Student: The target is elongation factor Ts from the Patescibacteria group: MEKALNQGVVESYIHSNRKVGVLLELRCETDFVARTDEFKTLAHELCLQVAALNPKKSELMGQPWIKDAAKTIKDLITEYAEKLGENIVVKRFIRYEL

The starting nanobody, numbered sequentially, is: QVQLVESGGGVVQPGRSLRLSCAASGSISNILTMGWYRQAPGKQRELVASINVRRNITNYADSVKGRFTISRDNSKNTMYLQMNSLKPEDTAVYYCYAKLLILYEWEPDSRYDYWGQGTQVTVSS

Computed backbone of the complex, before any changes:
Amino acid sequence: MEKALNQGVVESYIHSNRKVGVLLELRCETDFVARTDEFKTLAHELCLQVAALNPKKSELMGQPWIKDAAKTIKDLITEYAEKLGENIVVKRFIRYEL
Amino acid sequence: QVQLVESGGGVVQPGRSLRLSCAASGSISNILTMGWYRQAPGKQRELVASINVRRNITNYADSVKGRFTISRDNSKNTMYLQMNSLKPEDTAVYYCYAKLLILYEWEPDSRYDYWGQGTQVTVSS
């Protein structure tokens, strides 16, 4: 049976001004990868990206990464998938702003 | 989509070597990982070795560490498994495996991993 992308984390971020909040669901193949520091770091970085630039779901993958604009978010996710040996997808996210 | 063709299997005596090849064709620009699995009679298929296509990061089952080496020839889209110091316990059908990179979740049954038909390796005195 082929593994679906049914593992992962829900990551949260509240900006320091307490006026922007993000929840983001990041999926991978195994619980082992979901528990790694690397996977959690990626989830956090994606929350920061969403908080900063307020992308639509369709826009996120093409955005330049806020910490290194030479890379897109697609490039960032690809690097982590290569490093961790599993496919990684952003399932969904929501951003609130006052 | 992706087609994988194995070659190089055969019958050898313990202590000898074999080199398996896996040629990949089709829609191969997005392969994340390639590798070798094996299945002995009455046993479950198990990972032998894998390699990340772009970063060349390798991984080996403990039972083959130090004896087997996985490698790729990027110019020919071919993966190899050099199997040294073969033991009777290495007897199995060896399958080439490829996993495609997926960036978006679409259909639950979207195919992202592919298998070859297998090549028999028999280590017998």

Tutor: Every structure and outcome here is computed, and none has been checked by experiment.

Student: The first mutant is L103W, in CDR3. The binder's L103 rests against the target's helical residues M61 and K74. What happens?

Tutor: This is predicted to be harmless, with no real gain. Tryptophan keeps both contacts and hydrogen-bonds to the target's T78, while a few contacts elsewhere lapse. The site seems to accept a larger hydrophobic group. The starting design remains the baseline.

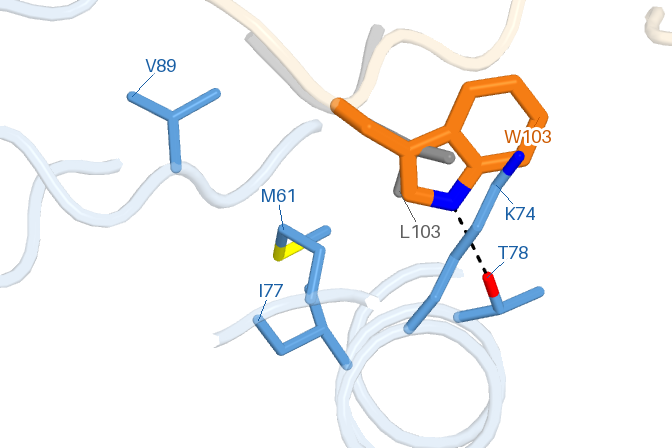
L103W near the target's M61, K74 and T78, with the old side chain gray, the new one orange and target residues blue. Here and below, any dashes link polar atoms that lie close in one sampled model; the discussion ignores those that don't recur across predictions.

Student: Next is N52M/L101Y. N52, in CDR2, touches the target's E82 and hydrogen-bonds to its backbone, while L101, in CDR3, lies against the target's T78.

Tutor: The pair is predicted to be very harmful. The binder no longer has a reliable placement on the target. Methionine cannot replace that hydrogen bond, and tyrosine may crowd the helix, but either change could be responsible.

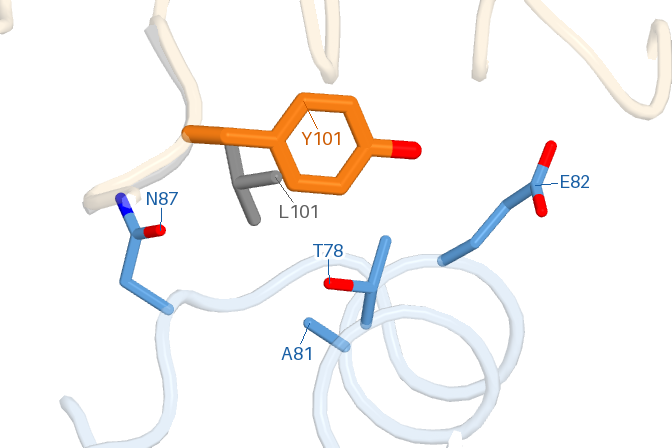
L101Y with the target's T78, A81, E82 and N87.

Student: What about V53G? This CDR2 valine makes no consistent contact with the target.

Tutor: It is predicted to be helpful and becomes the baseline. Glycine only grazes the target's E82, and the binder's N52 and R54 lose some contact with that residue. However, the binder's L32 now reaches the target's N87, and its Y112 reaches E29. Perhaps a more flexible CDR2 lets the other loops settle better.

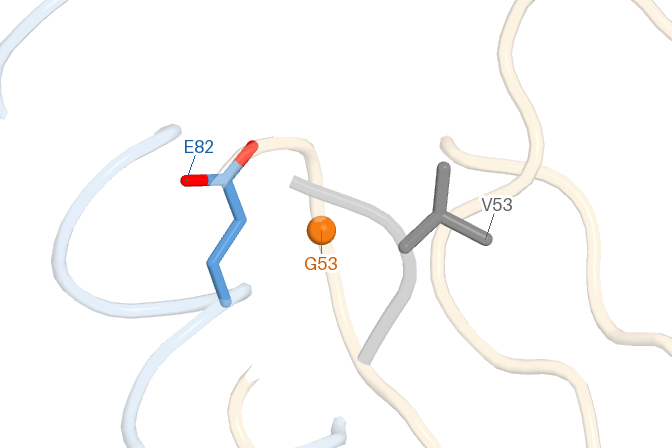
V53G beside the target's E82.

Student: And L103K, replacing the leucine that sits against the target's M61 and K74?

Tutor: That is predicted to be severely harmful. The lysine finds no lasting partner, and the binder's E105 loses its salt bridge to the target's K91. A positive charge probably fits poorly beside a methionine and another lysine.

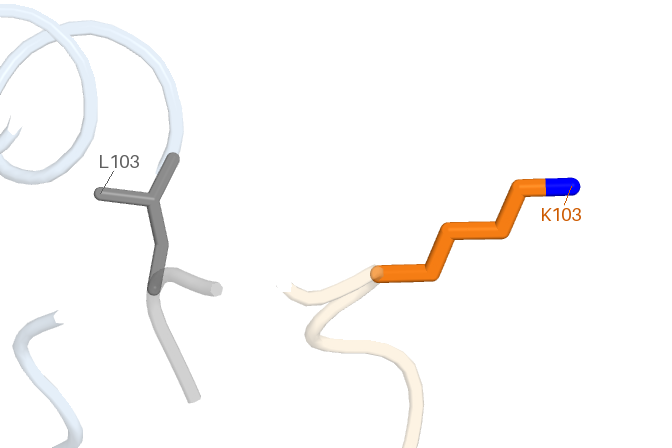
L103K, with the old binder laid onto the new pose and no target residue near enough to draw.

Student: In CDR2, R54 forms a salt bridge with the target's E82. How does R54P fare?

Tutor: It comes out as harmless in the prediction, so the baseline stays. Proline leans against E82, and the binder's N52 regains its hydrogen bond to that residue's backbone. The salt bridge appears replaceable, perhaps because these contacts compensate.

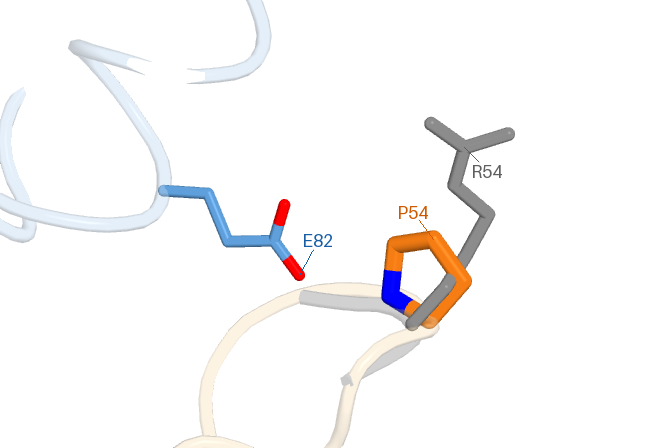
R54P next to the target's E82.

Student: Then comes P108I, in CDR3, where the proline just brushes the target's M1.

Tutor: This change is predicted to be helpful, and it joins V53G in the baseline. Isoleucine settles against the target's L5, in a loop, and R27, on a strand. It likely covers nonpolar surface that proline left unused, since even arginine has a hydrocarbon stem.

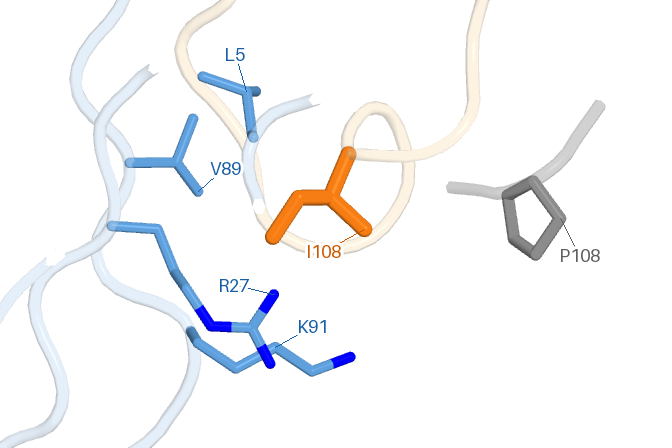
P108I with the target's L5, R27, V89 and K91, the old binder laid onto the new pose.

Student: What of L32G/R55A? L32, in CDR1, contacts the target's A81, E82, E86 and N87, while R55, in CDR2, skims the target's E79.

Tutor: Together they are predicted to be highly harmful. Neither new residue holds a contact, and the binder's Y112 loses its hydrogen bond to the backbone of the target's K3. Leucine had more contact to lose, which makes it the likelier cause, but the two changes are not separated.

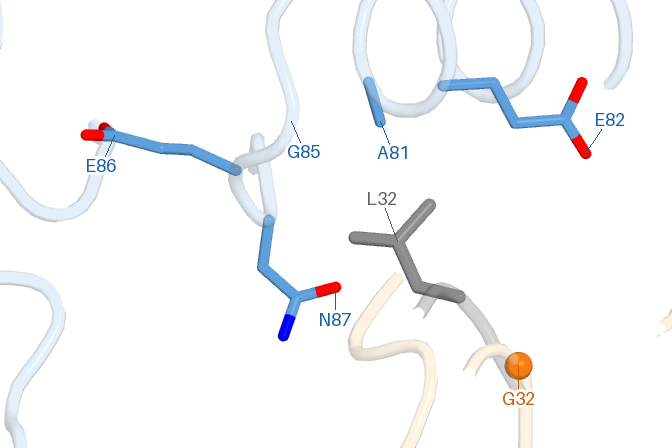
L32G with the target's A81, E82, G85, E86 and N87.

Student: D109G alters a CDR3 aspartate with no regular partner on the target. Does it matter?

Tutor: Hardly: it is predicted to be harmless and is not kept. Glycine comes just within reach of the target's E2. The binder's I108 trades the target's R27 for V89, and its Y112 picks up L5, which looks like an even rearrangement.

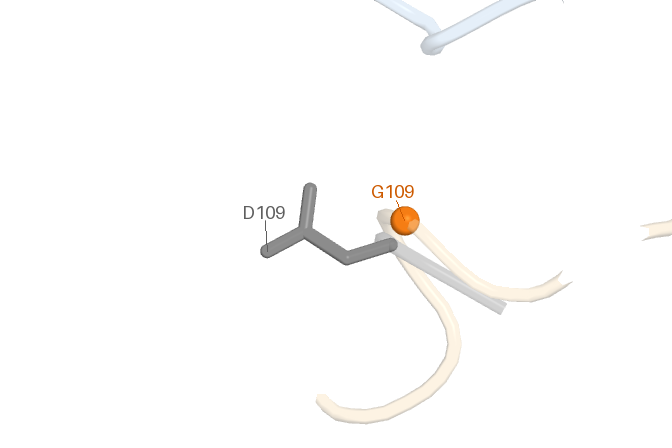
D109G, with no target residue close enough to draw.

Student: How about I108W, where isoleucine lies against the target's L5 and R27?

Tutor: The larger residue is predicted to be harmful. Tryptophan keeps both partners and adds the target's V89 and K91, so the contacts alone do not explain the result. Its rigid ring may fit awkwardly or strain the loop. Touching more residues need not make a better design.

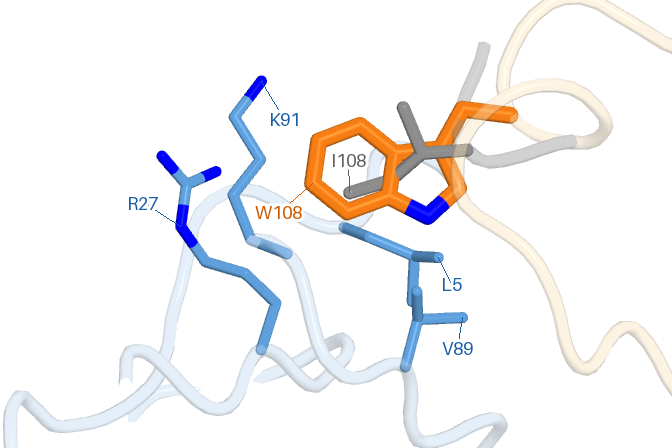
I108W with the target's L5, R27, V89 and K91.

Student: The next mutant is Y112S. This CDR3 tyrosine touches the target's K3 and E29 and hydrogen-bonds to the K3 backbone.

Tutor: It is predicted to be harmless, leaving the baseline as it is. Serine has only glancing contact with the target's E2 and N87, while the binder's D113 comes up against E2. The tyrosine's contacts are apparently dispensable.

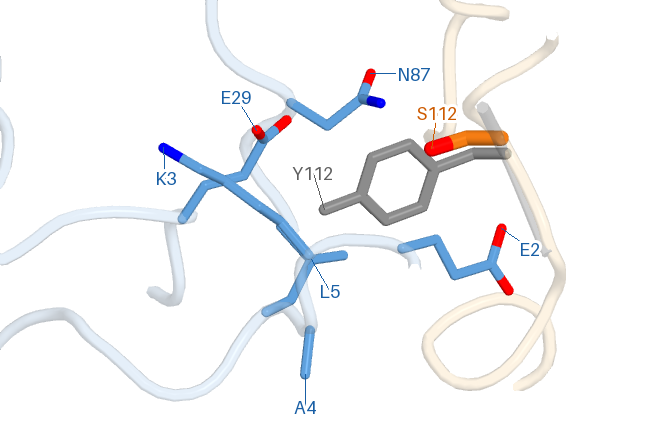
Y112S with the target's E2, K3, L5, E29 and N87.

Student: In the baseline, L101 only lightly touches the target's T78, A81 and N87. What does L101K do?

Tutor: It is predicted to be harmful. Lysine grazes the target's T78, E82 and N87 without forming a salt bridge, and the binder's L103 loses its hold on M61 and K74. Leucine may help position this stretch of CDR3.

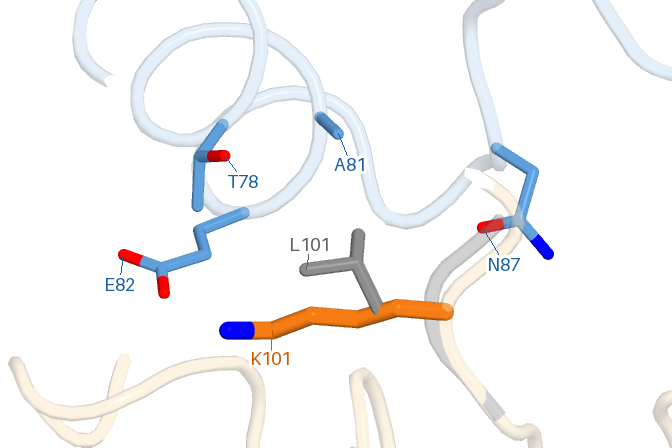
L101K with the target's T78, A81, E82 and N87.

Student: And L101G, which removes that same lightly touching side chain?

Tutor: Glycine, too, is predicted to be harmful. Only a faint contact with the target's N87 remains, and the binder's Y112 loses its hydrogen bond to K3. Charge therefore cannot be the whole story at this position. Leucine's nonpolar bulk probably supports the loop.

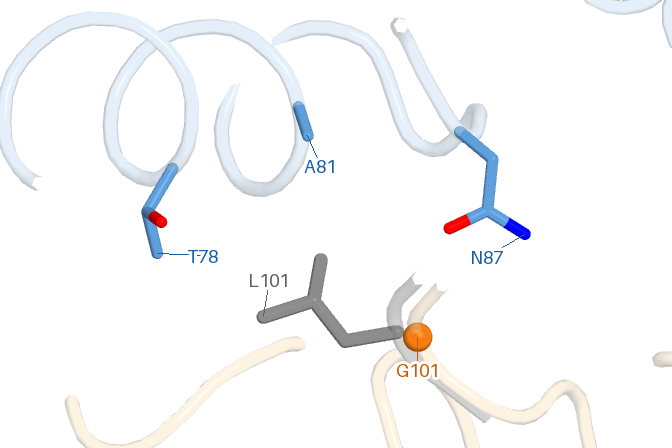
L101G with the target's T78, A81 and N87.

Student: L32H/L101Q changes two leucines, the first against the target's A81, E82, E86 and N87, the second skimming T78, A81 and N87.

Tutor: The combination is predicted to be harmful. Histidine touches the target's A81 and G85 and hydrogen-bonds to the A81 backbone, while glutamine brushes T78 and N87. The binder's Y112 gains a hydrogen bond to the target's A4, but its L103 loses K74. New polar contacts seem not to make up for the leucines, though the blame cannot be divided.

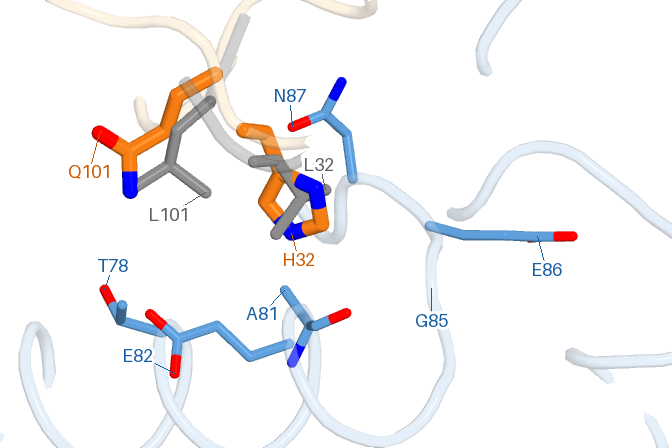
L32H/L101Q with the target's T78, A81, E82, G85, E86 and N87.

Student: E105, in CDR3, forms salt bridges with the target's K57 and K91. What happens with E105D?

Tutor: The shorter acid is predicted to be harmless, and is not adopted. Aspartate touches both lysines but keeps only the K57 salt bridge. A negative charge near this pair may be enough, whatever its exact reach.

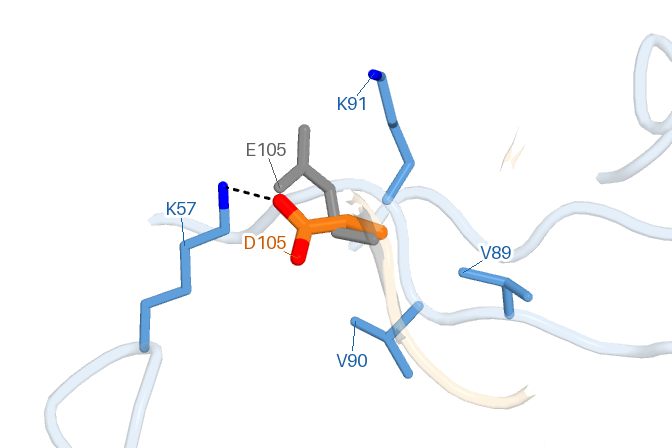
E105D with the target's K57, V89, V90 and K91.

Student: Consider L32T/Y104F. L32 has its contacts with the target's A81, E82, E86 and N87, and Y104, in CDR3, rests on the target's M61.

Tutor: This mutant is predicted to be strongly harmful. Phenylalanine still meets M61, but threonine makes no stable contact. That points toward position 32, although the missing tyrosine hydroxyl could also matter.

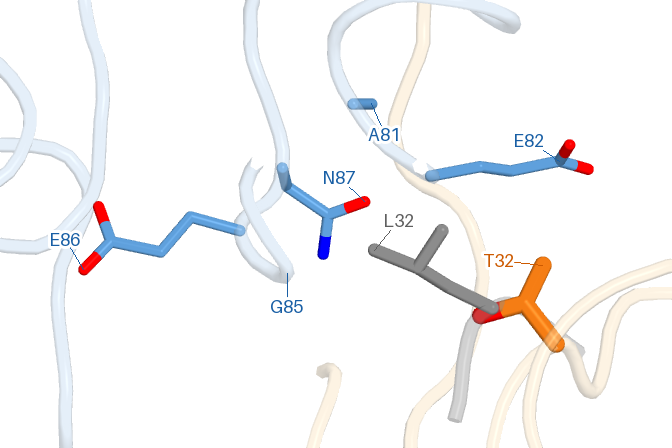
L32T with the target's A81, E82, G85, E86 and N87.

Student: What about N52R/S110K? N52 now only grazes the target's E82 and G85, and S110, in CDR3, has no consistent target contact.

Tutor: These changes are predicted to be helpful, and both enter the baseline. Arginine hydrogen-bonds to the backbone of the target's E82 and K83 and lies against G85, while the binder's L32 gives up N87. Arginine suits the end of a helix, where backbone carbonyls are free to accept hydrogen bonds. The lysine finds no steady partner, but neither change appears alone, so neither can take the credit.

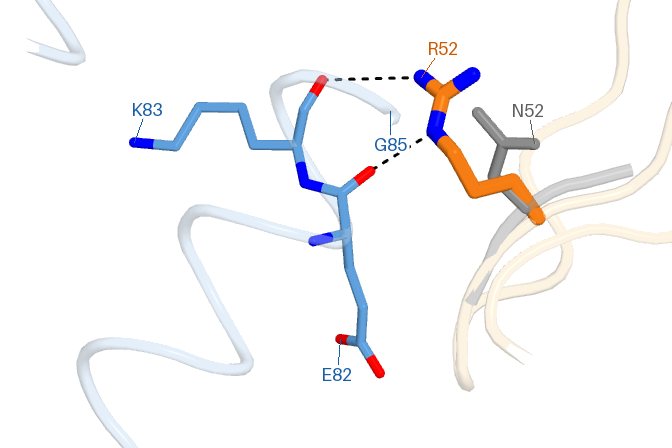
N52R with the target's E82, K83 and G85.

Student: And L103G, at the leucine that contacts the target's M61 and K74?

Tutor: It is predicted to be harmful, so leucine stays. Glycine scarcely reaches M61, though the binder's Y104 takes up contact with K74. With tryptophan tolerated and lysine very costly, this site seems to need uncharged, hydrophobic bulk.

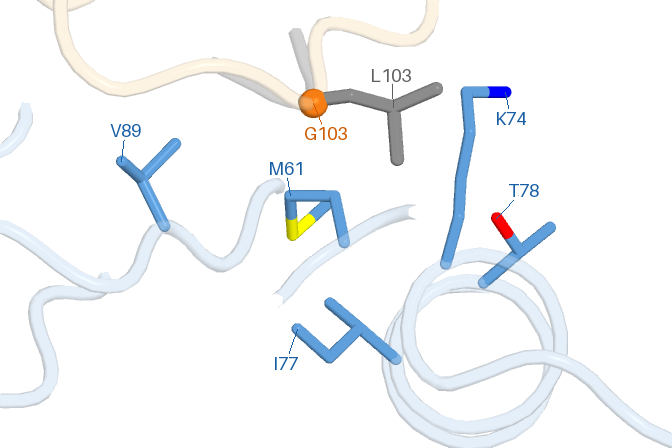
L103G with the target's M61, K74, I77, T78 and V89.

Student: Which design is best overall?

Tutor: The one carrying N52R/V53G/P108I/S110K. It is predicted to be far better than the start, with a confidently modelled interface: QVQLVESGGGVVQPGRSLRLSCAASGSISNILTMGWYRQAPGKQRELVASIRGRRNITNYADSVKGRFTISRDNSKNTMYLQMNSLKPEDTAVYYCYAKLLILYEWEIDKRYDYWGQGTQVTVSS

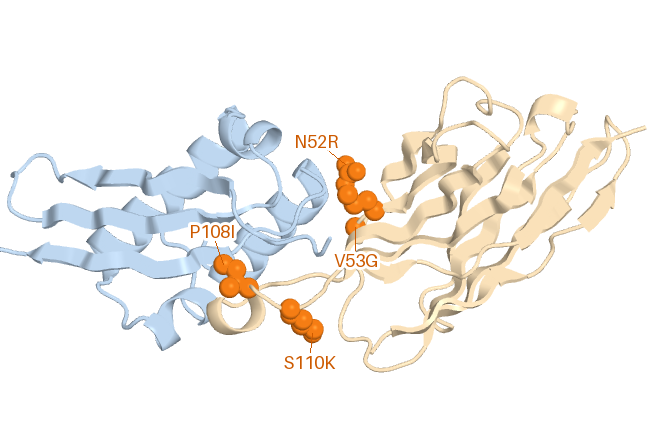
The final complex, with the target pale blue, the binder pale orange and the side chains that differ from the start as orange spheres.

Student: So what does this target want from a binder?

Tutor: The predictions favor hydrophobic side chains at several places: leucine or tryptophan at binder position 103 against the target's M61 and K74, isoleucine at 108 against L5 and R27, and leucine at 101 despite its light contacts. Leucine also seems preferred at 32, beside the target's A81, E82 and E86, though the evidence comes only from paired changes.

In CDR2 they favor glycine at 53, and arginine at 52 along with lysine at CDR3 position 110. The model also has the binder's K99 in a salt bridge with the target's E29, and the backbone of its L100 and I102 hydrogen-bonded to N87, though no mutant probes these. Binder positions 54, 105, 109 and 112 each tolerate the one substitution tried.

The predictions argue against lysine or glycine at 101 and 103, against tryptophan at 108 and, more tentatively, against small or polar residues at 32.